# Editing an antibody against a fungal carrier domain

Our target is the carrier domain of nonribosomal peptide synthetase 2 from Cochliobolus heterostrophus: SKTESEVRNILAHISKTPTENISPLTSIYQLGLDSISAVQIASALRSQGYTIKATDVLKHTTCNDLAEHLDQIS

We start from this antibody Fv: VH: DVQLQESGPSLVKPSQTLSLTCSVTGDSISKGIWSWIRKFPGNRLEYMGFVDGEGDTDYNPSLKSRISITRDTSKNQYYLDLNSVTTEDTATYYCANLRKGYWGQGTLVTVSA VL: DIVLTQSPATLSVTPGNSVSLSCRASQSVVQFLHWYQQKSHESPRLLIKYASRLQSGIPSRFSGSGSGTDFTLSINSVETEDFGMYFCQQSIMLPLTFGGGTKLEIK

Folding the sequences together gives this model.
Amino acid sequence: SKTESEVRNILAHISKTPTENISPLTSIYQLGLDSISAVQIASALRSQGYTIKATDVLKHTTCNDLAEHLDQIS
Amino acid sequence: DVQLQESGPSLVKPSQTLSLTCSVTGDSISKGIWSWIRKFPGNRLEYMGFVDGEGDTDYNPSLKSRISITRDTSKNQYYLDLNSVTTEDTATYYCANLRKGYWGQGTLVTVSA
Amino acid sequence: DIVLTQSPATLSVTPGNSVSLSCRASQSVVQFLHWYQQKSHESPRLLIKYASRLQSGIPSRFSGSGSGTDFTLSINSVETEDFGMYFCQQSIMLPLTFGGGTKLEIK
């Protein structure tokens, strides 16, 4: 989906991981990211226009789960 | 159709506070991110900041000590306050939802003694 | 802050000819680069999102390409209504930033 592609590109950028190595079920922890990274992820998503906080990112740690959540709140 | 409309004074004196209102129709400001952007003489655009659907804000660091963005969801309006203006703050001010591509028509604010 | 540098500053073209406008970012914005048109006395109008996604209602003569740091807006067969300012904008990080613009004018 468009939202999943946005999330994947943001996760790839922050984790320095190629986008082809990120699946819908890849979690932020499998990318070596942590709770501090959730702030960076939330900030990048806010810059895309989503109302989201780091705590939401920590509740939805896979690419597809986060994308589904973002679709719900949009 | 979604419309954003800026309103407020067109002339403000130096050292005063510039206050603008964005009135939104056709969509609710309780979701998404609602921004203020300004365009200086010479066509330079500057992101000023936003307020989100929960009332939290982000401000351009260049303005952070002078800017406040607030909202009133019952009126479906959000607001810009810019303190201690100088002539360098003369610009056309736009409200916008950048993700959806909505822009107001813009209002020119001149800061002059 | 991410600086977006647009070139050329002014581009003069005869209607019917094609042009390309450049936007270069000071660091990678991945594909989070958007293009706007602004005509005299009007608000900015979103043309392209995510480097290459043409927005609804925008003529197909507009297209975008690039990723990372180098981006191009192309207009095939420029029409008289296309004259005005063009801005790029990045959304990978806050504060959001815009390029300095390219003025497209009649030759």

The site includes helical target residues, among them Glu6, Asn9, His13 and Arg46 to Gln48, and a loop running from Gly49 through Lys53. Broadly, the light chain covers the helices, while the heavy chain meets target Arg46 and the loop. Numbering is sequential along each chain, with no antibody scheme applied. Every structure and outcome here comes from computer prediction, not measurement. We compare each variant with the best so far, the working design.

## 1. Light Ile92Phe

Light Ile92Phe, in CDR-L3, is predicted to bind worse. The ring rests against target His13, as isoleucine does, and the residue gains a backbone hydrogen bond to target Ser47. However, heavy Thr57 loses its backbone bond to target Arg46, so the extra bulk may shift the fit.

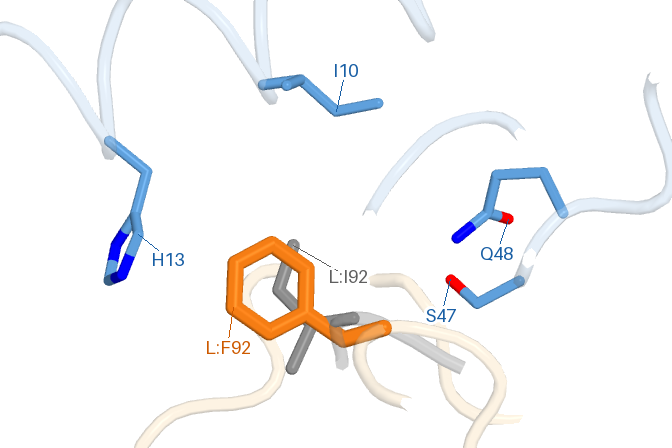
Light Ile92Phe beside target His13 and Ser47, with the old side chain gray, the new one orange and target residues blue. Dashes in these pictures mark polar contacts in a single prediction; the text goes by what most predictions agree on, which may be fewer bonds.

## 2. Heavy Asp52Lys and Asp56Asn

With heavy Asp52Lys and Asp56Asn, both in CDR-H2, predicted binding is far worse. The aspartates form salt bridges with target Arg46 and Lys53, respectively, and the variant cannot be placed reliably. Losing negative charge opposite this basic patch is a likely cause, though we cannot separate the edits.

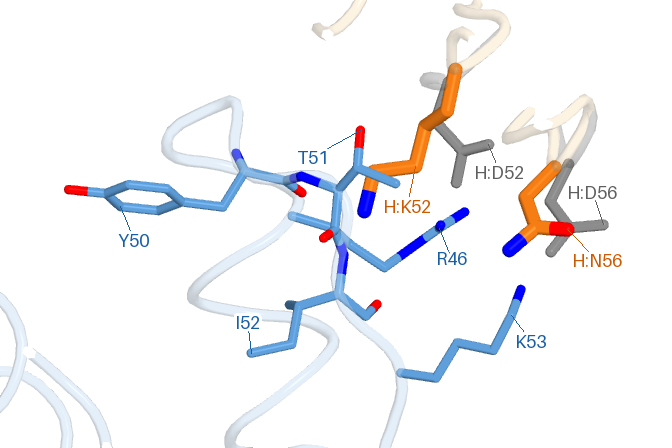
Heavy Asp52Lys and Asp56Asn, overlaid on the earlier pose near target Arg46 and Lys53.

## 3. Light Arg53Gln

Light Arg53Gln, in CDR-L2, leaves predicted binding about the same. Arginine lies against target Lys2, positive beside positive, whereas glutamine only grazes it. Relief from repulsion may offset lost packing. We keep arginine.

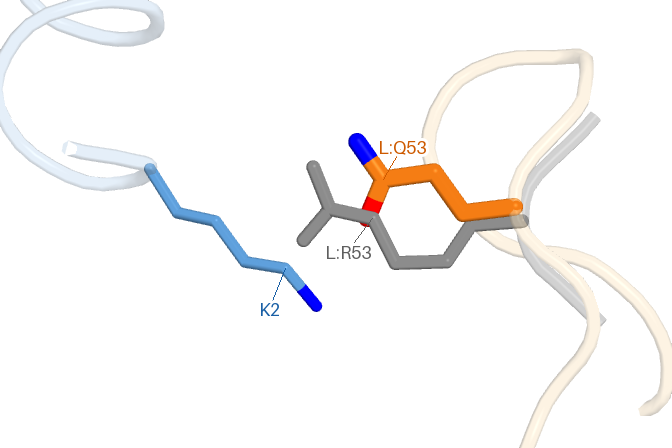
Light Arg53Gln near target Lys2.

## 4. Light Arg53Lys

The light Arg53Lys variant is predicted to bind about as well as the working design. Lysine keeps the charge but makes no lasting contact, suggesting that touching target Lys2 matters little. Arginine stays.

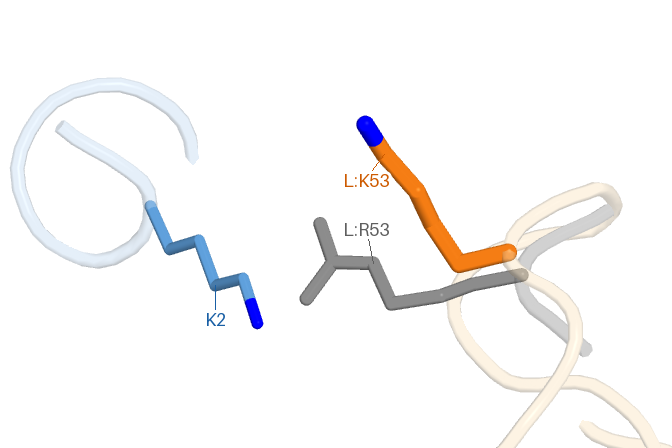
Light Arg53Lys with target Lys2.

## 5. Heavy Asp52Phe

Heavy Asp52Phe is predicted to bind far worse. The ring touches target Arg46 and Thr51 but cannot replace the salt bridge to Arg46. Heavy Gly32, Gly53 and Glu54 also lose their contacts with target Thr51, as though the bulk pushes the loops apart.

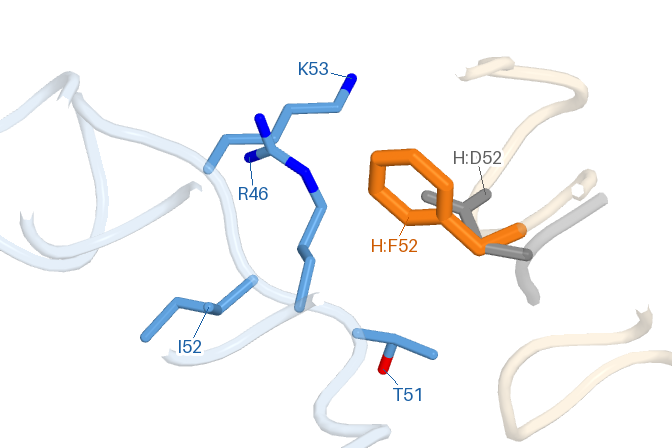
Heavy Asp52Phe beside target Arg46 and Thr51.

## 6. Heavy Gly53Ser and light Ile92Leu

Combining heavy Gly53Ser, in CDR-H2, with light Ile92Leu gives better predicted binding, and both enter the working design. Serine keeps the backbone hydrogen bond to target Thr51 and adds a bond through its hydroxyl. Leucine stays against target His13 and gains a backbone bond to target Ser47. Some contacts disappear, including heavy Gly32's bond to target Thr51. This variant alone cannot tell us which edit helps.

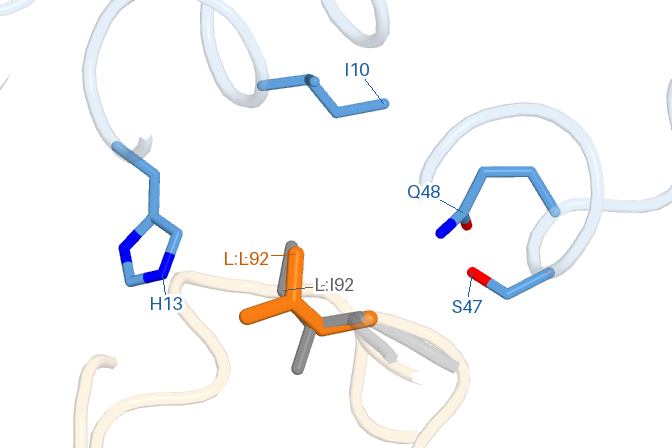
Light Ile92Leu near target His13 and Ser47.

## 7. Heavy Asp52Pro and light Val30Ile

Heavy Asp52Pro with light Val30Ile, in CDR-L1, is predicted to bind far worse. Isoleucine meets target Asn9 and His13, just as valine does. Proline gives up the salt bridge to target Arg46, while heavy Ser53 loses its backbone bond to target Thr51 and heavy Glu54 its bridge to target Lys53. Proline is the likelier cause, but it is not tested alone.

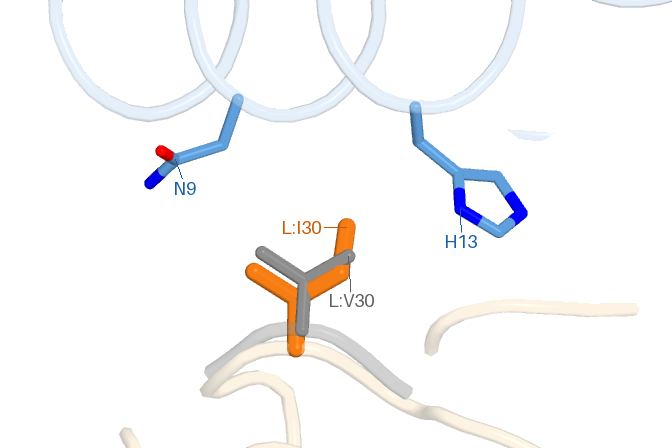
Light Val30Ile beside target Asn9 and His13.

## 8. Heavy Ile33Trp

For heavy Ile33Trp, in CDR-H1, the prediction is much worse binding. Isoleucine lies against target Gly49 and Tyr50, whereas tryptophan touches only Gly49. The large, rigid ring probably fits poorly so near the target's backbone.

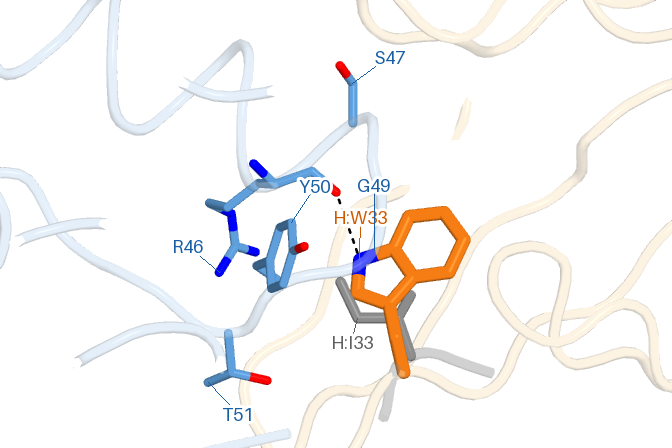
Heavy Ile33Trp near target Gly49 and Tyr50.

## 9. Heavy Asp58Gly

Heavy Asp58Gly, in CDR-H2, is predicted to bind far worse, and no dependable complex emerges. The aspartate only brushes target Arg46, so direct contacts do not explain this. Its charge may matter, or glycine may loosen the loop.

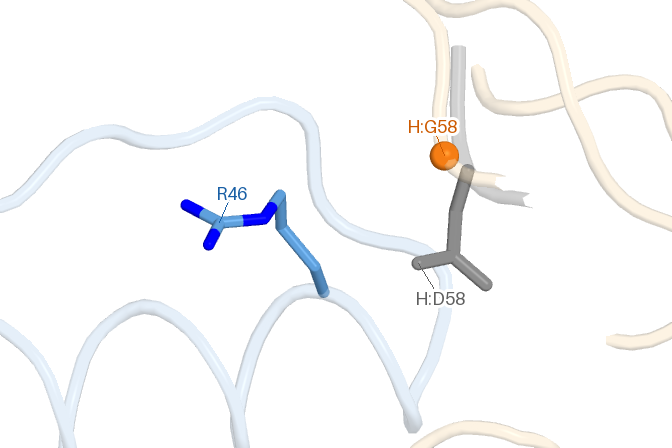
Heavy Asp58Gly with target Arg46.

## 10. Light Leu94Val

Light Leu94Val, in CDR-L3, makes predicted binding worse. Both side chains sit against target Ser47. Elsewhere, the heavy chain gains some packing, but heavy Asp56 loses its salt bridge to target Lys53, so the cost may be indirect.

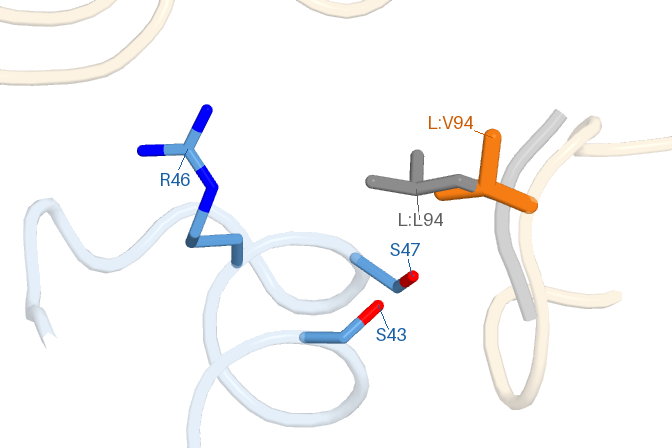
Light Leu94Val near target Ser43, Arg46 and Ser47.

## 11. Heavy Ile33Tyr and Asp52Lys

The variant carrying heavy Ile33Tyr and Asp52Lys is predicted to bind far worse, and its placement is uncertain. It adds bulk where isoleucine meets target Gly49 and Tyr50, and reverses the charge facing target Arg46. Either could be responsible.

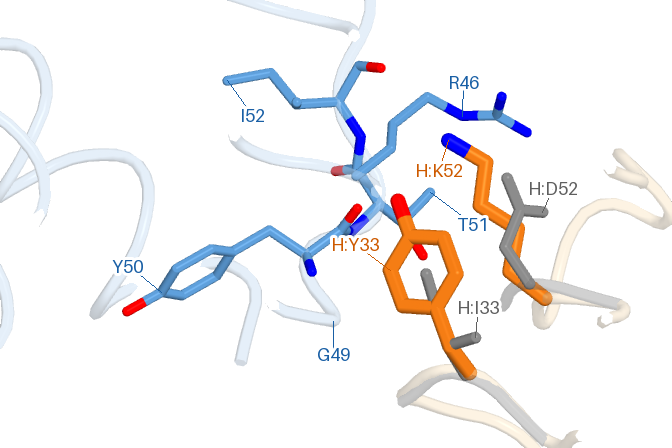
Heavy Ile33Tyr and Asp52Lys, overlaid on the earlier pose near target Arg46, Gly49 and Tyr50.

## 12. Heavy Ile33Val

Heavy Ile33Val is predicted to bind better, and we carry it forward. Valine keeps the contact with target Gly49 and drops the one with Tyr50. No new contact explains the gain, but given the tryptophan result, a compact side chain may simply fit more easily.

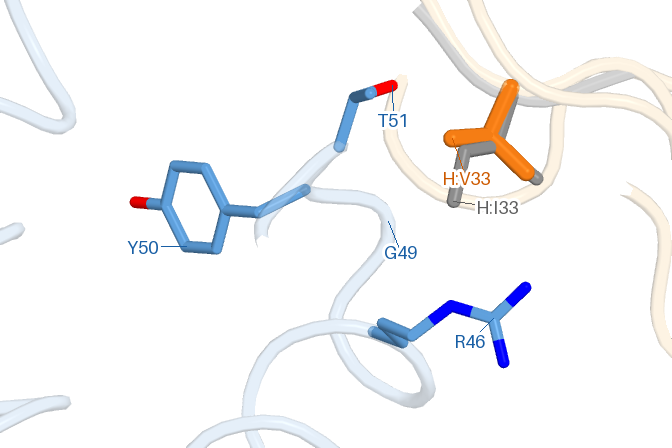
Heavy Ile33Val beside target Gly49 and Tyr50.

## 13. Heavy Ser53Gly

With heavy Ser53Gly, a return to the starting residue, predicted binding is worse. The backbone bond to target Thr51 survives, but the hydroxyl's bond goes, and heavy Gly32's recovered bond to that threonine apparently cannot compensate. This isolates serine's benefit in the working design, so it stays.

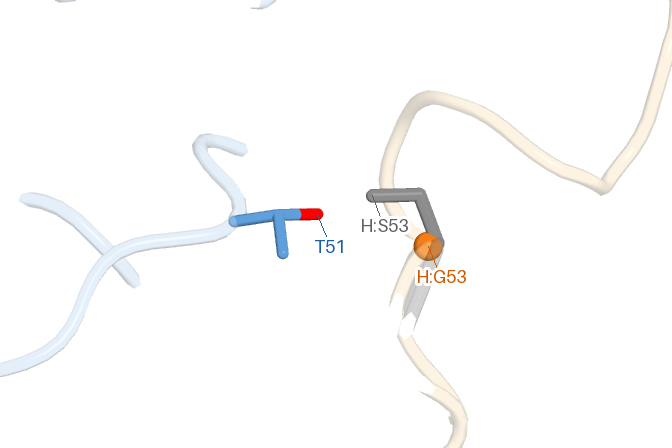
Heavy Ser53Gly with target Thr51.

## 14. Heavy Arg99Ser

Heavy Arg99Ser, in CDR-H3, is predicted to bind far worse. Arginine forms a salt bridge with target Glu6, hydrogen bonds to target Tyr50 and the Gln48 backbone, and lies along the target's loop. Serine, short and neutral, presumably cannot span these partners, and the variant finds no convincing orientation.

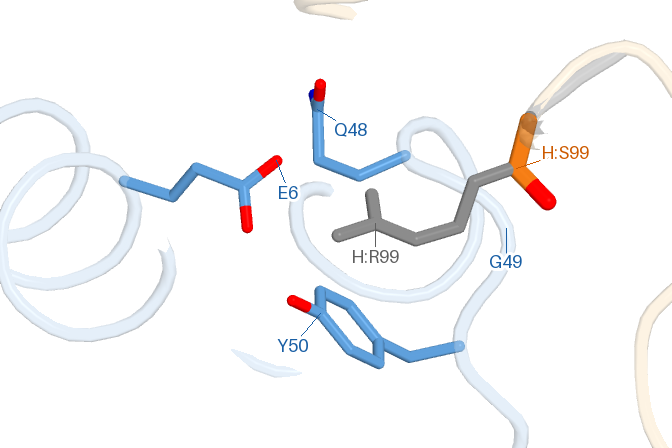
Heavy Arg99Ser, overlaid on the earlier pose near target Glu6, Gln48 and Tyr50.

## 15. Heavy Asp52Lys and light Ser91Val

Pairing heavy Asp52Lys with light Ser91Val, in CDR-L3, gives far worse predicted binding and no trustworthy structure. Serine hydrogen bonds to target Ser47 and Gln48, and valine lacks its hydroxyl. But the salt bridge to target Arg46 is also sacrificed, so valine's own effect remains unknown.

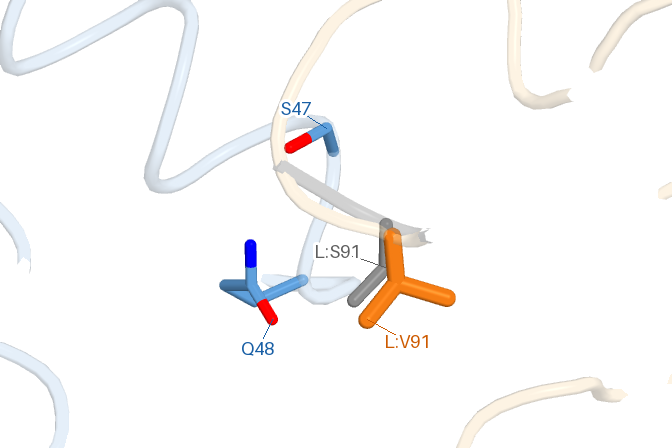
Light Ser91Val, overlaid on the earlier pose near target Ser47 and Gln48.

## 16. Heavy Thr57Ser

Heavy Thr57Ser, in CDR-H2, is predicted to bind worse. Only a methyl group is removed, yet the backbone bond to target Arg46 goes, and heavy Phe50 and Asp52 lose their hold on that arginine too. Threonine's branching may keep this segment in shape.

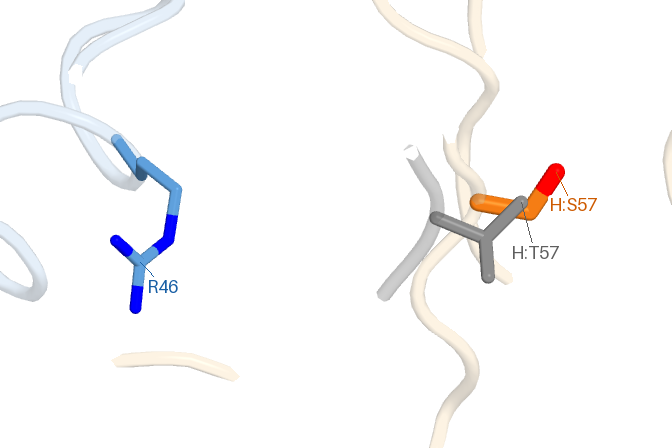
Heavy Thr57Ser near target Arg46.

## 17. Light Gln31Pro

Light Gln31Pro, in CDR-L1, is predicted to bind better and joins the working design. Glutamine hardly reaches target Asn9, whereas proline settles against it. Light Val30 trades its packing for a backbone bond to target His13, which light Phe32 now touches too, although light Leu92 loses its bond to target Ser47. Proline's rigid ring may favor a loop shape that suits this helix.

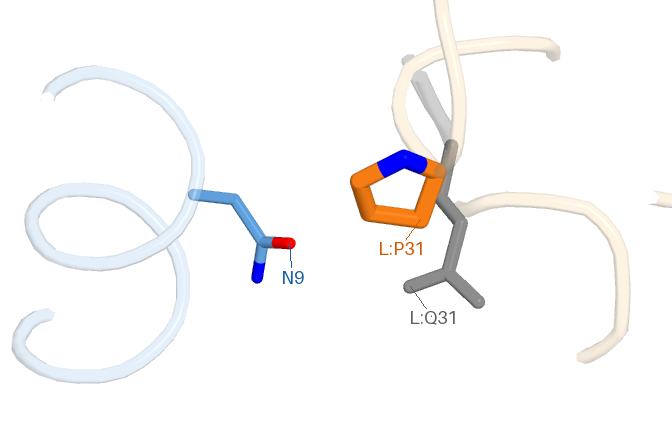
Light Gln31Pro beside target Asn9.

## What this target wants

The best design carries heavy Ile33Val and Gly53Ser with light Gln31Pro and Ile92Leu. It is predicted to bind far better than the start, with a confidently modelled interface.

Here is its sequence: VH: DVQLQESGPSLVKPSQTLSLTCSVTGDSISKGVWSWIRKFPGNRLEYMGFVDSEGDTDYNPSLKSRISITRDTSKNQYYLDLNSVTTEDTATYYCANLRKGYWGQGTLVTVSA VL: DIVLTQSPATLSVTPGNSVSLSCRASQSVVPFLHWYQQKSHESPRLLIKYASRLQSGIPSRFSGSGSGTDFTLSINSVETEDFGMYFCQQSLMLPLTFGGGTKLEIK

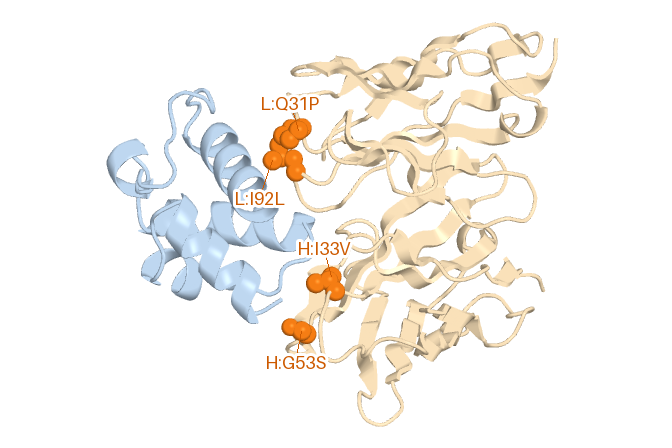
The final complex, with the target pale blue, the binder pale orange and side chains that differ from the start as orange spheres.

On the heavy chain, the predictions favor an acidic CDR-H2, with Asp52 facing target Arg46, and heavy Glu54 and Asp56 facing target Lys53. They also favor a hydroxyl at heavy 53 for target Thr51, a compact valine at heavy 33 against target Gly49, and the long, positive heavy Arg99 reaching target Glu6.

On the light chain, they favor Pro31 against target Asn9 and leucine over valine at light 94. Light Phe32 covers the helical surface and light Ser91 supplies hydrogen bonds, though neither is tested alone, and nor is light Leu92. Light 53 seems tolerant.

The predictions argue against replacing heavy Asp52 or Arg99, putting large rings at heavy 33 or light 92, and trimming heavy Thr57 or Asp58, whose side chains appear to matter more than their direct contacts suggest.